# Fitting a helical minibinder to a bromodomain protein

A glutamine flanked by leucine and methionine side chains sat at the centre of this site, offering hydrogen bonds in greasy surroundings. The target was bromodomain-containing protein 8-like from Acipenseroidei, and the binder was an 84-residue minibinder. All structures and binding outcomes here were computed, not measured.

Target: MLFLVVFSAESSPERQTCSQQNKKILRQTWNVIASHKYAYMFLKPVNEKFAPEYYRVVKRPMDLLTLKRRVAKGLVDTLEGFQGEVMLMFQNAMMYNESDSEVYRRAVSMQGDIVEHLQVCQGYHKASF

Starting binder: MIREITKKDFREAMKLGQDALVAIDEGDFEGAKKLIKELREYVRKFIKDDKEANELLKKHGGNPDLVMTLFTFFYLLDQAAKKQ

A model of the two together, with the target as the first chain:
């Protein structure tokens, strides 16, 4: 119930100009992700010269600098949306690269570390399937 | 129980999820809802109900299975689509 008290009662309602508060929380979360040992691989958009046919396979690319820019522009303004973009980034790498490649393995490893961190900070709701 | 997920199965589900995100980016929220529904129906070929999905999510906190990664992804996309 700390989740409800922290976000619903004290911090969020009184700061209904909360685009700046949300941006601050998202920037802090971004910094945690960018500090990961494998974050270097995801900093910039994929260059098709080094990843042939990438943009035919991956229709919605994402990288850490693009995500940072989308947060700054208000295009990503909830933690749920931010988490979705981060997961997309890792899953694009898993989709494009072969399962036995280093890029694939590192994407899986980093995703696991980040998912654990995000679950601790927010707690995921179950998916409705 | 969960059947083995091929890379082809993963790629097909990812394409539906990516198309839903593109629809959201373009403001086509009804199209996004349809695509998210199609994605859920596709994923149910591998995971039959929400209880099974939630148990797998709890078990794979730091060690994602491809199926559980996909469920986490699509749950967050569904939440993003609902805010429109």
């Amino acid at each position: 119930m700390l989740f409800l008290v922290v976000f619903s009662a004290e911090s969020s309602p009184e700061r209904q100009t909360c685009s700046q508060q949300n941006k601050k929380i998202l920037r802090q979360t971004w910094n945690v992700i960018a500090s990961h040992k494998y974050a270097y691989m995801f900093l910039k958009p994929v260059n098709e010269k080094f990843a042939p046919e990438y943009y035919r396979v991956v229709k919605r690319p994402m990288d850490l600098l693009t995500l940072k820019r989308r947060v700054a522009k208000g295009l990503v303004d909830t933690l749920e949306g931010f988490q979705g973009e981060v997961m997309l980034m890792f899953q694009n790498a898993m989709m494009y690269n072969e399962s036995d490649s280093e890029v694939y393995r590192r994407a899986v490893s980093m995703q696991g570390d980040i998912v654990e961190h995000l679950q601790v900070c927010q707690g995921y709701h179950k998916a409705s399937f | 129980m969960i059947r083995e997920i091929t890379k082809k199965d993963f790629r097909e589900a990812m394409k539906l999820g990516q198309d839903a995100l593109v629809a959201i980016d373009e403001g086509d929220f009804e199209g996004a809802k349809k695509l998210i529904k199609e994605l859920r129906e596709y994923v149910r070929k591998f995971i039959k109900d929400d209880k099974e999905a939630n148990e797998l999510l709890k078990k794979h906190g730091g060690n994602p299975d491809l199926v559980m990664t996909l469920f986490t992804f699509f749950y967050l996309l569904d939440q993003a689509a609902k805010k429109q």

That glutamine, target Gln91, met binder Met14, Thr69 and Phe73. The binder's first helix ran from target Met94 and Met95 to Arg60. Each round was compared with the reference, meaning the best design up to that point.

## Round 1

The substitutions were glycine 62 to serine, phenylalanine 73 to serine and tyrosine 75 to threonine. Only Phe73 had steady contacts, against target Leu88 and Gln91. The variant's predicted grip loosened, and the starting design remained the reference. The binder could not be placed reliably, so the loss of hydrophobic cover at position 73 was only a plausible cause.

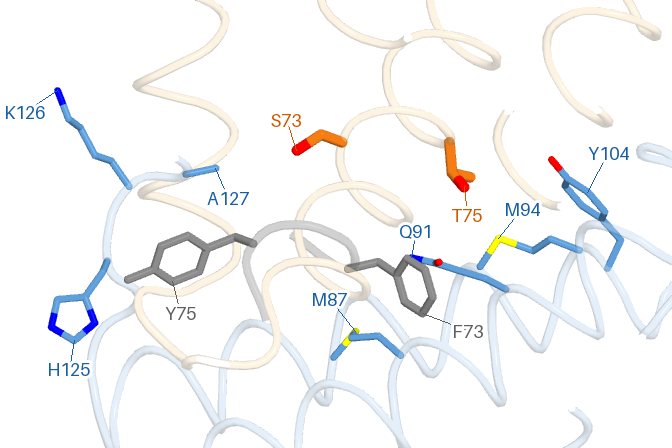
Tyrosine 75 to threonine and phenylalanine 73 to serine on the earlier pose near target Gln91, with old side chains gray, new ones orange and target residues blue. These views use one predicted model apiece and draw its polar contacts as dashes; only those that persist from model to model count as bonds in the text.

## Round 2

Lysine 15 went to glutamine, methionine 68 to phenylalanine and threonine 69 to asparagine. Thr69 alone had engaged the target steadily, hydrogen bonding to Gln111 and, through its own backbone, to Gln91. Swapping these in gave a far stronger predicted binder, which became the reference.

In a shifted pose, Gln15 bonded to the backbone of target Val57, and Phe68 rested on target Val115. Asn69 kept the old bonds, added another to Gln91 and reached target Met94. Its amide probably suited the glutamines better than a hydroxyl did, though no substitution was tested alone.

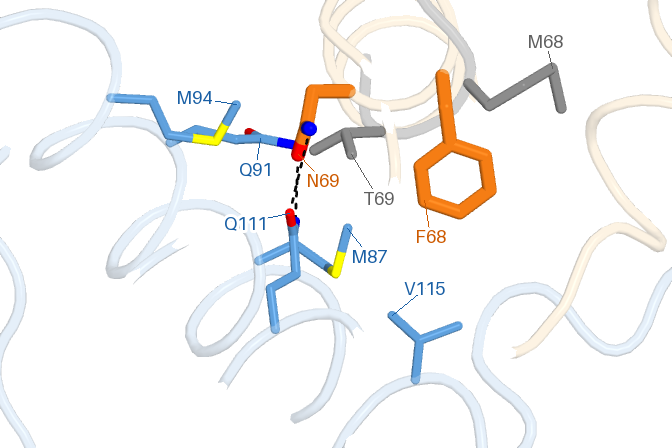
Threonine 69 to asparagine and methionine 68 to phenylalanine, with target Gln91, Gln111 and Val115.

## Round 3

Next came arginine 11 to tryptophan, valine 22 to aspartate and aspartate 49 to threonine. Arg11 had touched target Val57 and bonded to the Met95 backbone, while Val22 grazed target Lys59. The computed binding call was a large loss. No dependable pose emerged; perhaps a rigid indole could not replace arginine's flexible reach.

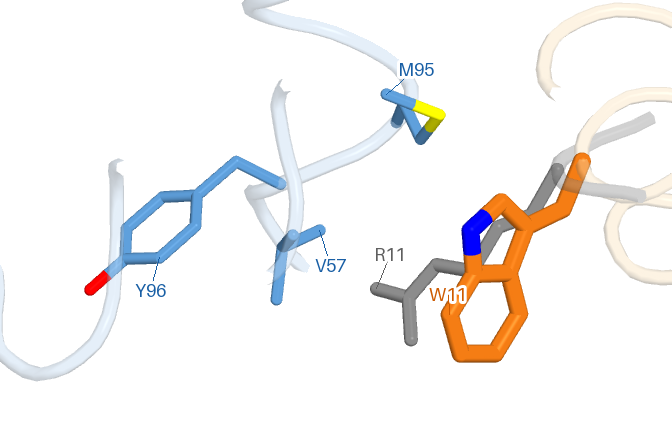
Arginine 11 to tryptophan, with target Val57, Met95 and Tyr96.

## Round 4

This round changed aspartate 50 to lysine, proline 64 to glutamine and phenylalanine 68 to leucine. Asp50 had brushed target Phe129, while Pro64 and Phe68 lay against target Gln111 and Val115, respectively. Applied to the reference, the set strongly disfavored predicted binding. The pose shifted, none of the new residues held a contact, and binder Asn69 lost a bond to Gln91. The two rings may have helped seat the fourth helix.

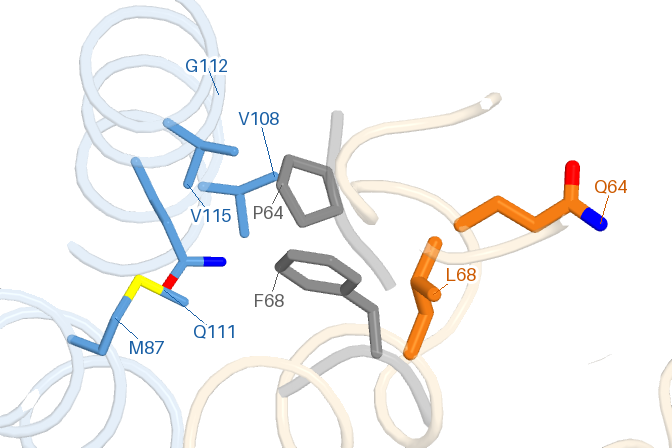
Phenylalanine 68 to leucine and proline 64 to glutamine, with target Gln111 and Val115.

## Round 5

Glutamine 18 went to asparagine, histidine 60 to valine and asparagine 69 to threonine. Gln18 had hydrogen bonded to target Asn92 and the backbone of Lys59 and Arg60, and Asn69 to target Gln91 and Gln111. The modelled grip loosened sharply, leaving no trustworthy pose. Shortening one amide and removing the other may have weakened both polar anchors.

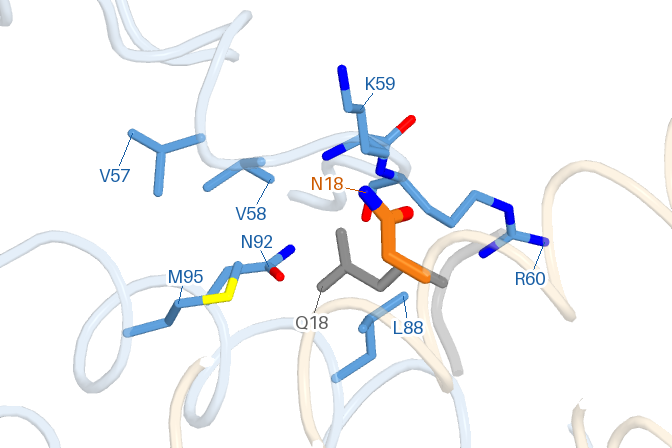
Glutamine 18 to asparagine on the earlier pose, with target Lys59, Arg60 and Asn92.

## Round 6

The substitutions were glutamine 18 to lysine, aspartate 25 to tryptophan and leucine 57 to tryptophan. Besides Gln18's bonds, Asp25 had formed a salt bridge with target Arg60, and Leu57 had skimmed target Ala127. The swap left a much weaker predicted binder whose placement was uncertain. Adding a positive charge and deleting a negative one near target Lys59 and Arg60 was probably unfavorable.

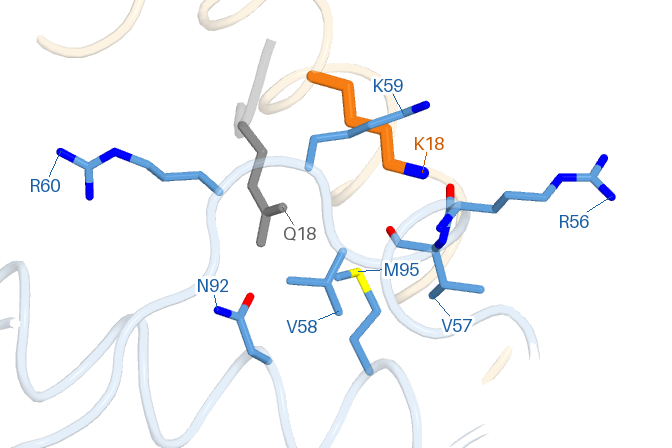
Glutamine 18 to lysine on the earlier pose, with target Lys59, Arg60 and Asn92.

## Round 7

Here arginine 11 went to methionine, glutamine 18 to tyrosine and leucine 66 to phenylalanine. The first two had bonded to target backbone, and Leu66 had lightly touched target Met94 and Tyr104. The prediction was a large loss. In a shifted pose, Met11 leaned on target Met95 and Tyr18 still bonded to target Asn92. Neither kept its backbone bonds, suggesting that packing was a poor replacement.

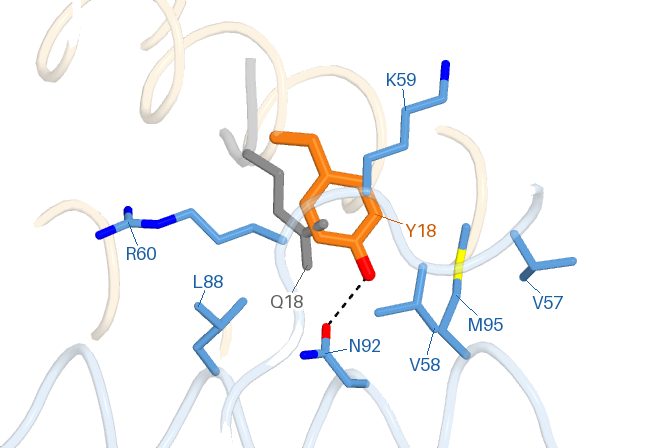
Glutamine 18 to tyrosine, with target Lys59, Arg60 and Asn92.

## Round 8

This variant combined phenylalanine 10 to serine, methionine 14 to threonine and asparagine 69 to isoleucine. All three had contacted target Gln91, and the first two also covered Met95. The combination heavily disfavored modelled binding, and no reliable pose was found. It likely stripped both hydrophobic cover and a hydrogen-bond partner from the site's centre.

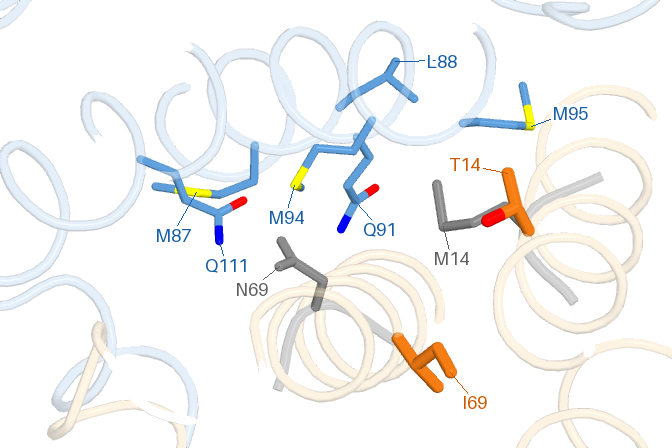
Asparagine 69 to isoleucine and methionine 14 to threonine, with target Gln91 and Met95.

## Round 9

Lysine 7 went to arginine, arginine 44 to lysine and asparagine 63 to glycine. Lys7 had bonded to the backbone of target Met94 and Asn97, and Arg44 had grazed target Phe129. The predicted grip loosened greatly. The binder adopted a different pose, yet Arg7 kept those bonds and added one to target Tyr104, so the contacts did not explain the result.

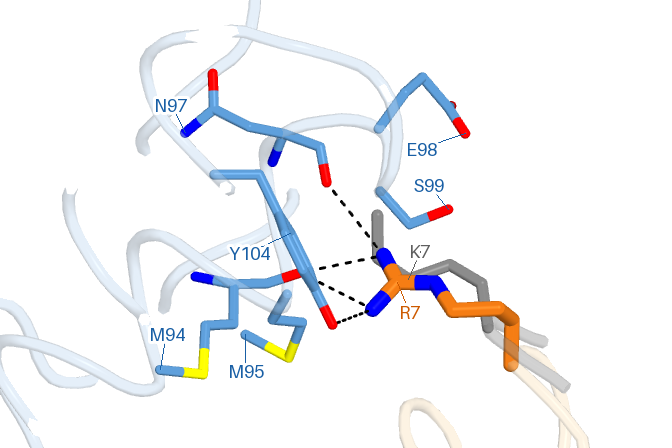
Lysine 7 to arginine, with target Met94, Asn97 and Tyr104.

## Round 10

Next were asparagine 54 to tyrosine, leucine 57 to valine and asparagine 63 to isoleucine. Asn54 had rested on target Lys126, with Leu57 just reaching Ala127. Swapping them in left a weaker predicted binder. The pose shifted, the new residues only brushed target Val6, Phe3 and Val108, and binder Ala53 left target Phe129. A looser hold on the target's C-terminal tail may have been responsible.

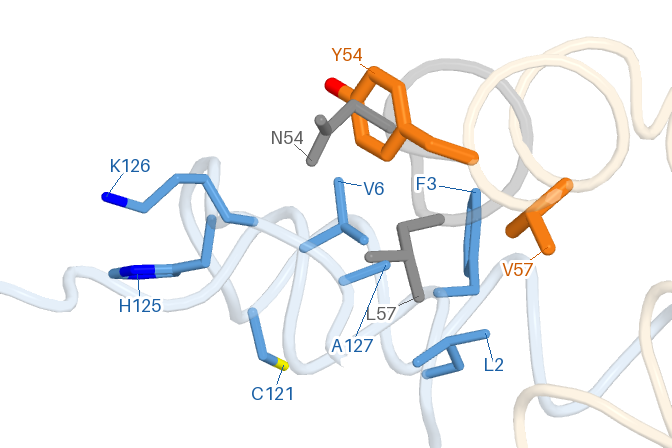
Asparagine 54 to tyrosine and leucine 57 to valine, with target Phe3, Val6, Lys126 and Ala127.

## Round 11

Leucine 21 went to glutamine, glycine 61 to arginine and phenylalanine 74 to methionine. Leu21 had lain along target Arg60, and Phe74 against target Phe129. The computed call was a large loss. In a different pose, Gln21 still met Arg60, but Arg61 and Met74 had no steady partner. Losing the aromatic pairing possibly contributed.

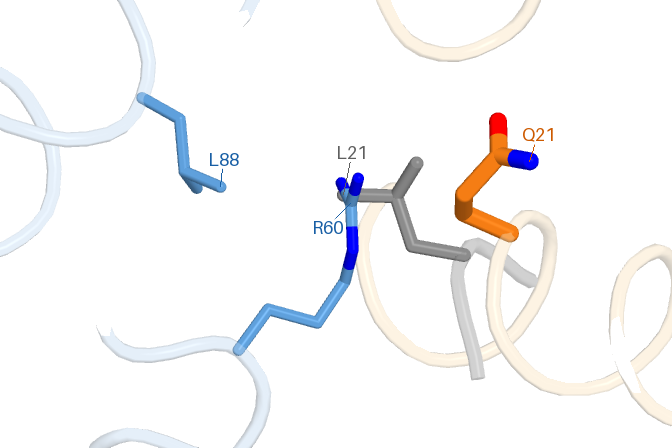
Leucine 21 to glutamine, with target Arg60 and Leu88.

## Round 12

The substitutions were arginine 11 to tyrosine, glutamine 18 to asparagine and threonine 72 to leucine. Arg11 and Gln18 had bonded to target backbone, while Thr72 skimmed target Met87 and Gln91. Applied to the reference, they strongly disfavored predicted binding. Without a credible pose, disruption of the first helix's hydrogen bonds remained a guess.

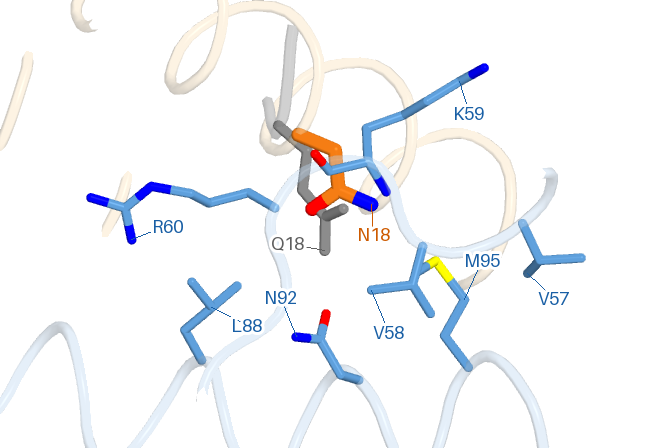
Glutamine 18 to asparagine on the earlier pose, with target Lys59, Arg60 and Met95.

## Round 13

Leucine 16 went to isoleucine, phenylalanine 73 to histidine and leucine 76 to phenylalanine. Leu16 had no steady contact, Phe73 had touched target Leu88, and Leu76 had sat over target Gly84. The predicted grip tightened, and this variant became the reference.

His73 hydrogen bonded to Gln91, while Phe76 spread across target Glu80, Gln83, Gly84, Met87, Val120 and Cys121. Binder Asp19 also gained a salt bridge with target Lys59. Glycine leaves a hollow on a helix, which the ring plausibly filled, but the credit belonged to the set.

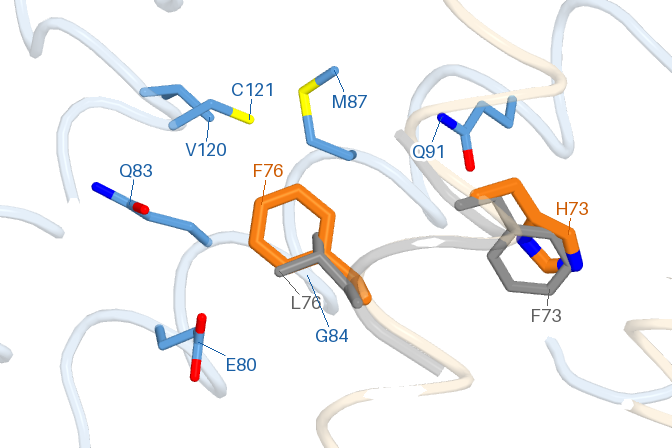
Leucine 76 to phenylalanine and phenylalanine 73 to histidine, with target Gly84, Met87 and Gln91.

## Round 14

This round changed arginine 44 to valine, isoleucine 47 to valine and phenylalanine 71 to valine. All three had surrounded target Phe129, with Arg44 also bonding to its backbone. The swap produced a far weaker predicted binder with no settled placement. The valines were probably too short to cradle that terminal ring.

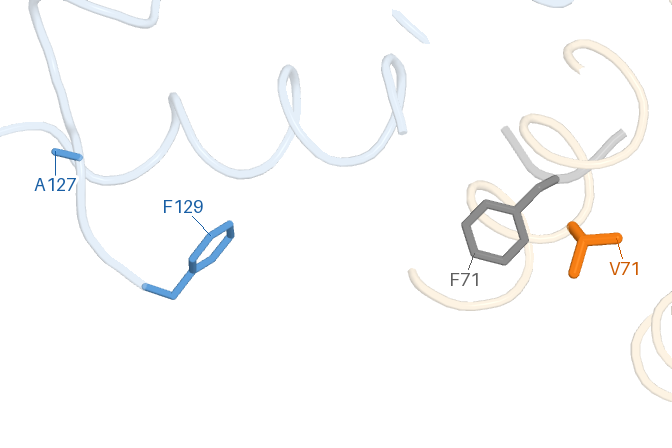
Phenylalanine 71 to valine, with target Ala127 and Phe129.

## Round 15

Glutamine 18 went to asparagine, asparagine 54 to valine and aspartate 65 to leucine. Gln18 had touched target Met95 alongside its hydrogen bonds, and Asn54 had bonded to the backbone of target Ala127. The modelled binding call was a large loss.

Asn18 kept the bonds but left Met95, Val54 lost the tail, and Leu65 found target Gly84 and Leu88 in a shifted pose. The new leucine may have drawn the binder out of register, so the shorter amide could not be blamed alone.

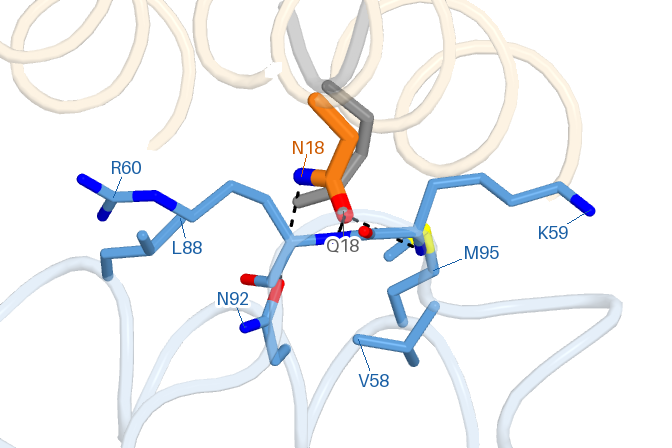
Glutamine 18 to asparagine, with target Arg60, Asn92 and Met95.

## Round 16

The substitutions were glutamine 15 to tyrosine, asparagine 63 to phenylalanine and proline 64 to serine. Gln15 had bonded to the target's Val57 backbone, while the loop pair touched target Val108, Gln111 and Gly112. Together they strongly disfavored predicted binding. Tyr15 kept the bond and reached target Lys59, but both loop residues disengaged, and binder Asp25 came near the like-charged target Glu85. Either could have hurt.

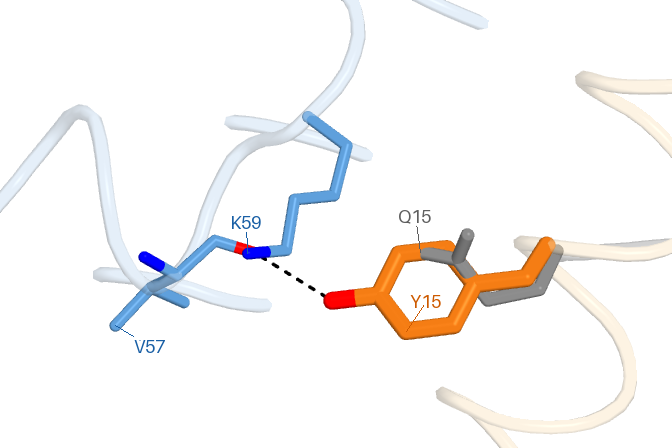
Glutamine 15 to tyrosine near target Val57 and Lys59, with the old binder laid onto the new pose.

## Round 17

Lysine 7 went to phenylalanine, glycine 62 to threonine and asparagine 63 to isoleucine. Lys7 had bonded to target Met94 and Asn97, Gly62 had grazed target Gly112, and Asn63 had touched target Val108. The predicted grip loosened markedly. The pose shifted, both loop positions lost contact, and Phe7 lay against target Tyr104. A ring unable to donate hydrogen bonds presumably made a poor substitute for lysine.

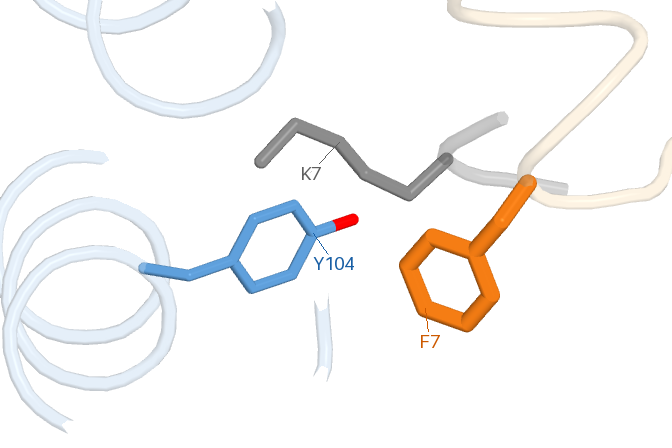
Lysine 7 to phenylalanine near target Tyr104, with the old binder laid onto the new pose.

## The best design and what the target wanted

The round 13 design was best overall, with a confidently modelled interface and far better predicted binding than the start. It carried Gln15, Phe68 and Asn69 from round 2, plus Ile16, His73 and Phe76.

Final binder: MIREITKKDFREAMQIGQDALVAIDEGDFEGAKKLIKELREYVRKFIKDDKEANELLKKHGGNPDLVFNLFTHFYFLDQAAKKQ

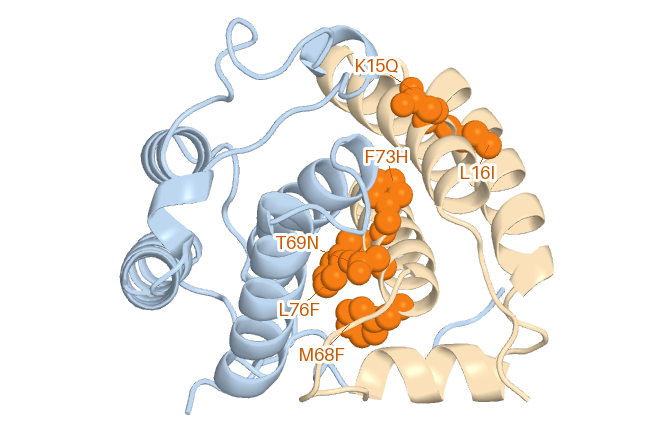
The final complex, with the target pale blue, the binder pale orange and side chains that differ from the start as orange spheres.

Because substitutions came in groups, the preferences at single positions were inferences. The predictions favored polar partners for target Gln91 at binder Asn69, Thr72 and His73, beside hydrophobic Phe10 and Met14 over target Met95. Along the first helix, they favored donors to exposed target backbone at Lys7, Gln15 and Gln18, with acidic Asp19 and Asp25 facing target Lys59 and Arg60.

Aromatic rings were favored at binder Phe68, against target Met87 and Val115, and at Phe76, over target Gly84. So was a cradle for target Phe129 that included binder Arg44, Ile47, Phe71 and Phe74. The predictions went against sets that shrank this cradle, replaced binder Gln18 or Arg11, or altered the loop from positions 60 to 65, even when the new side chains found contacts of their own.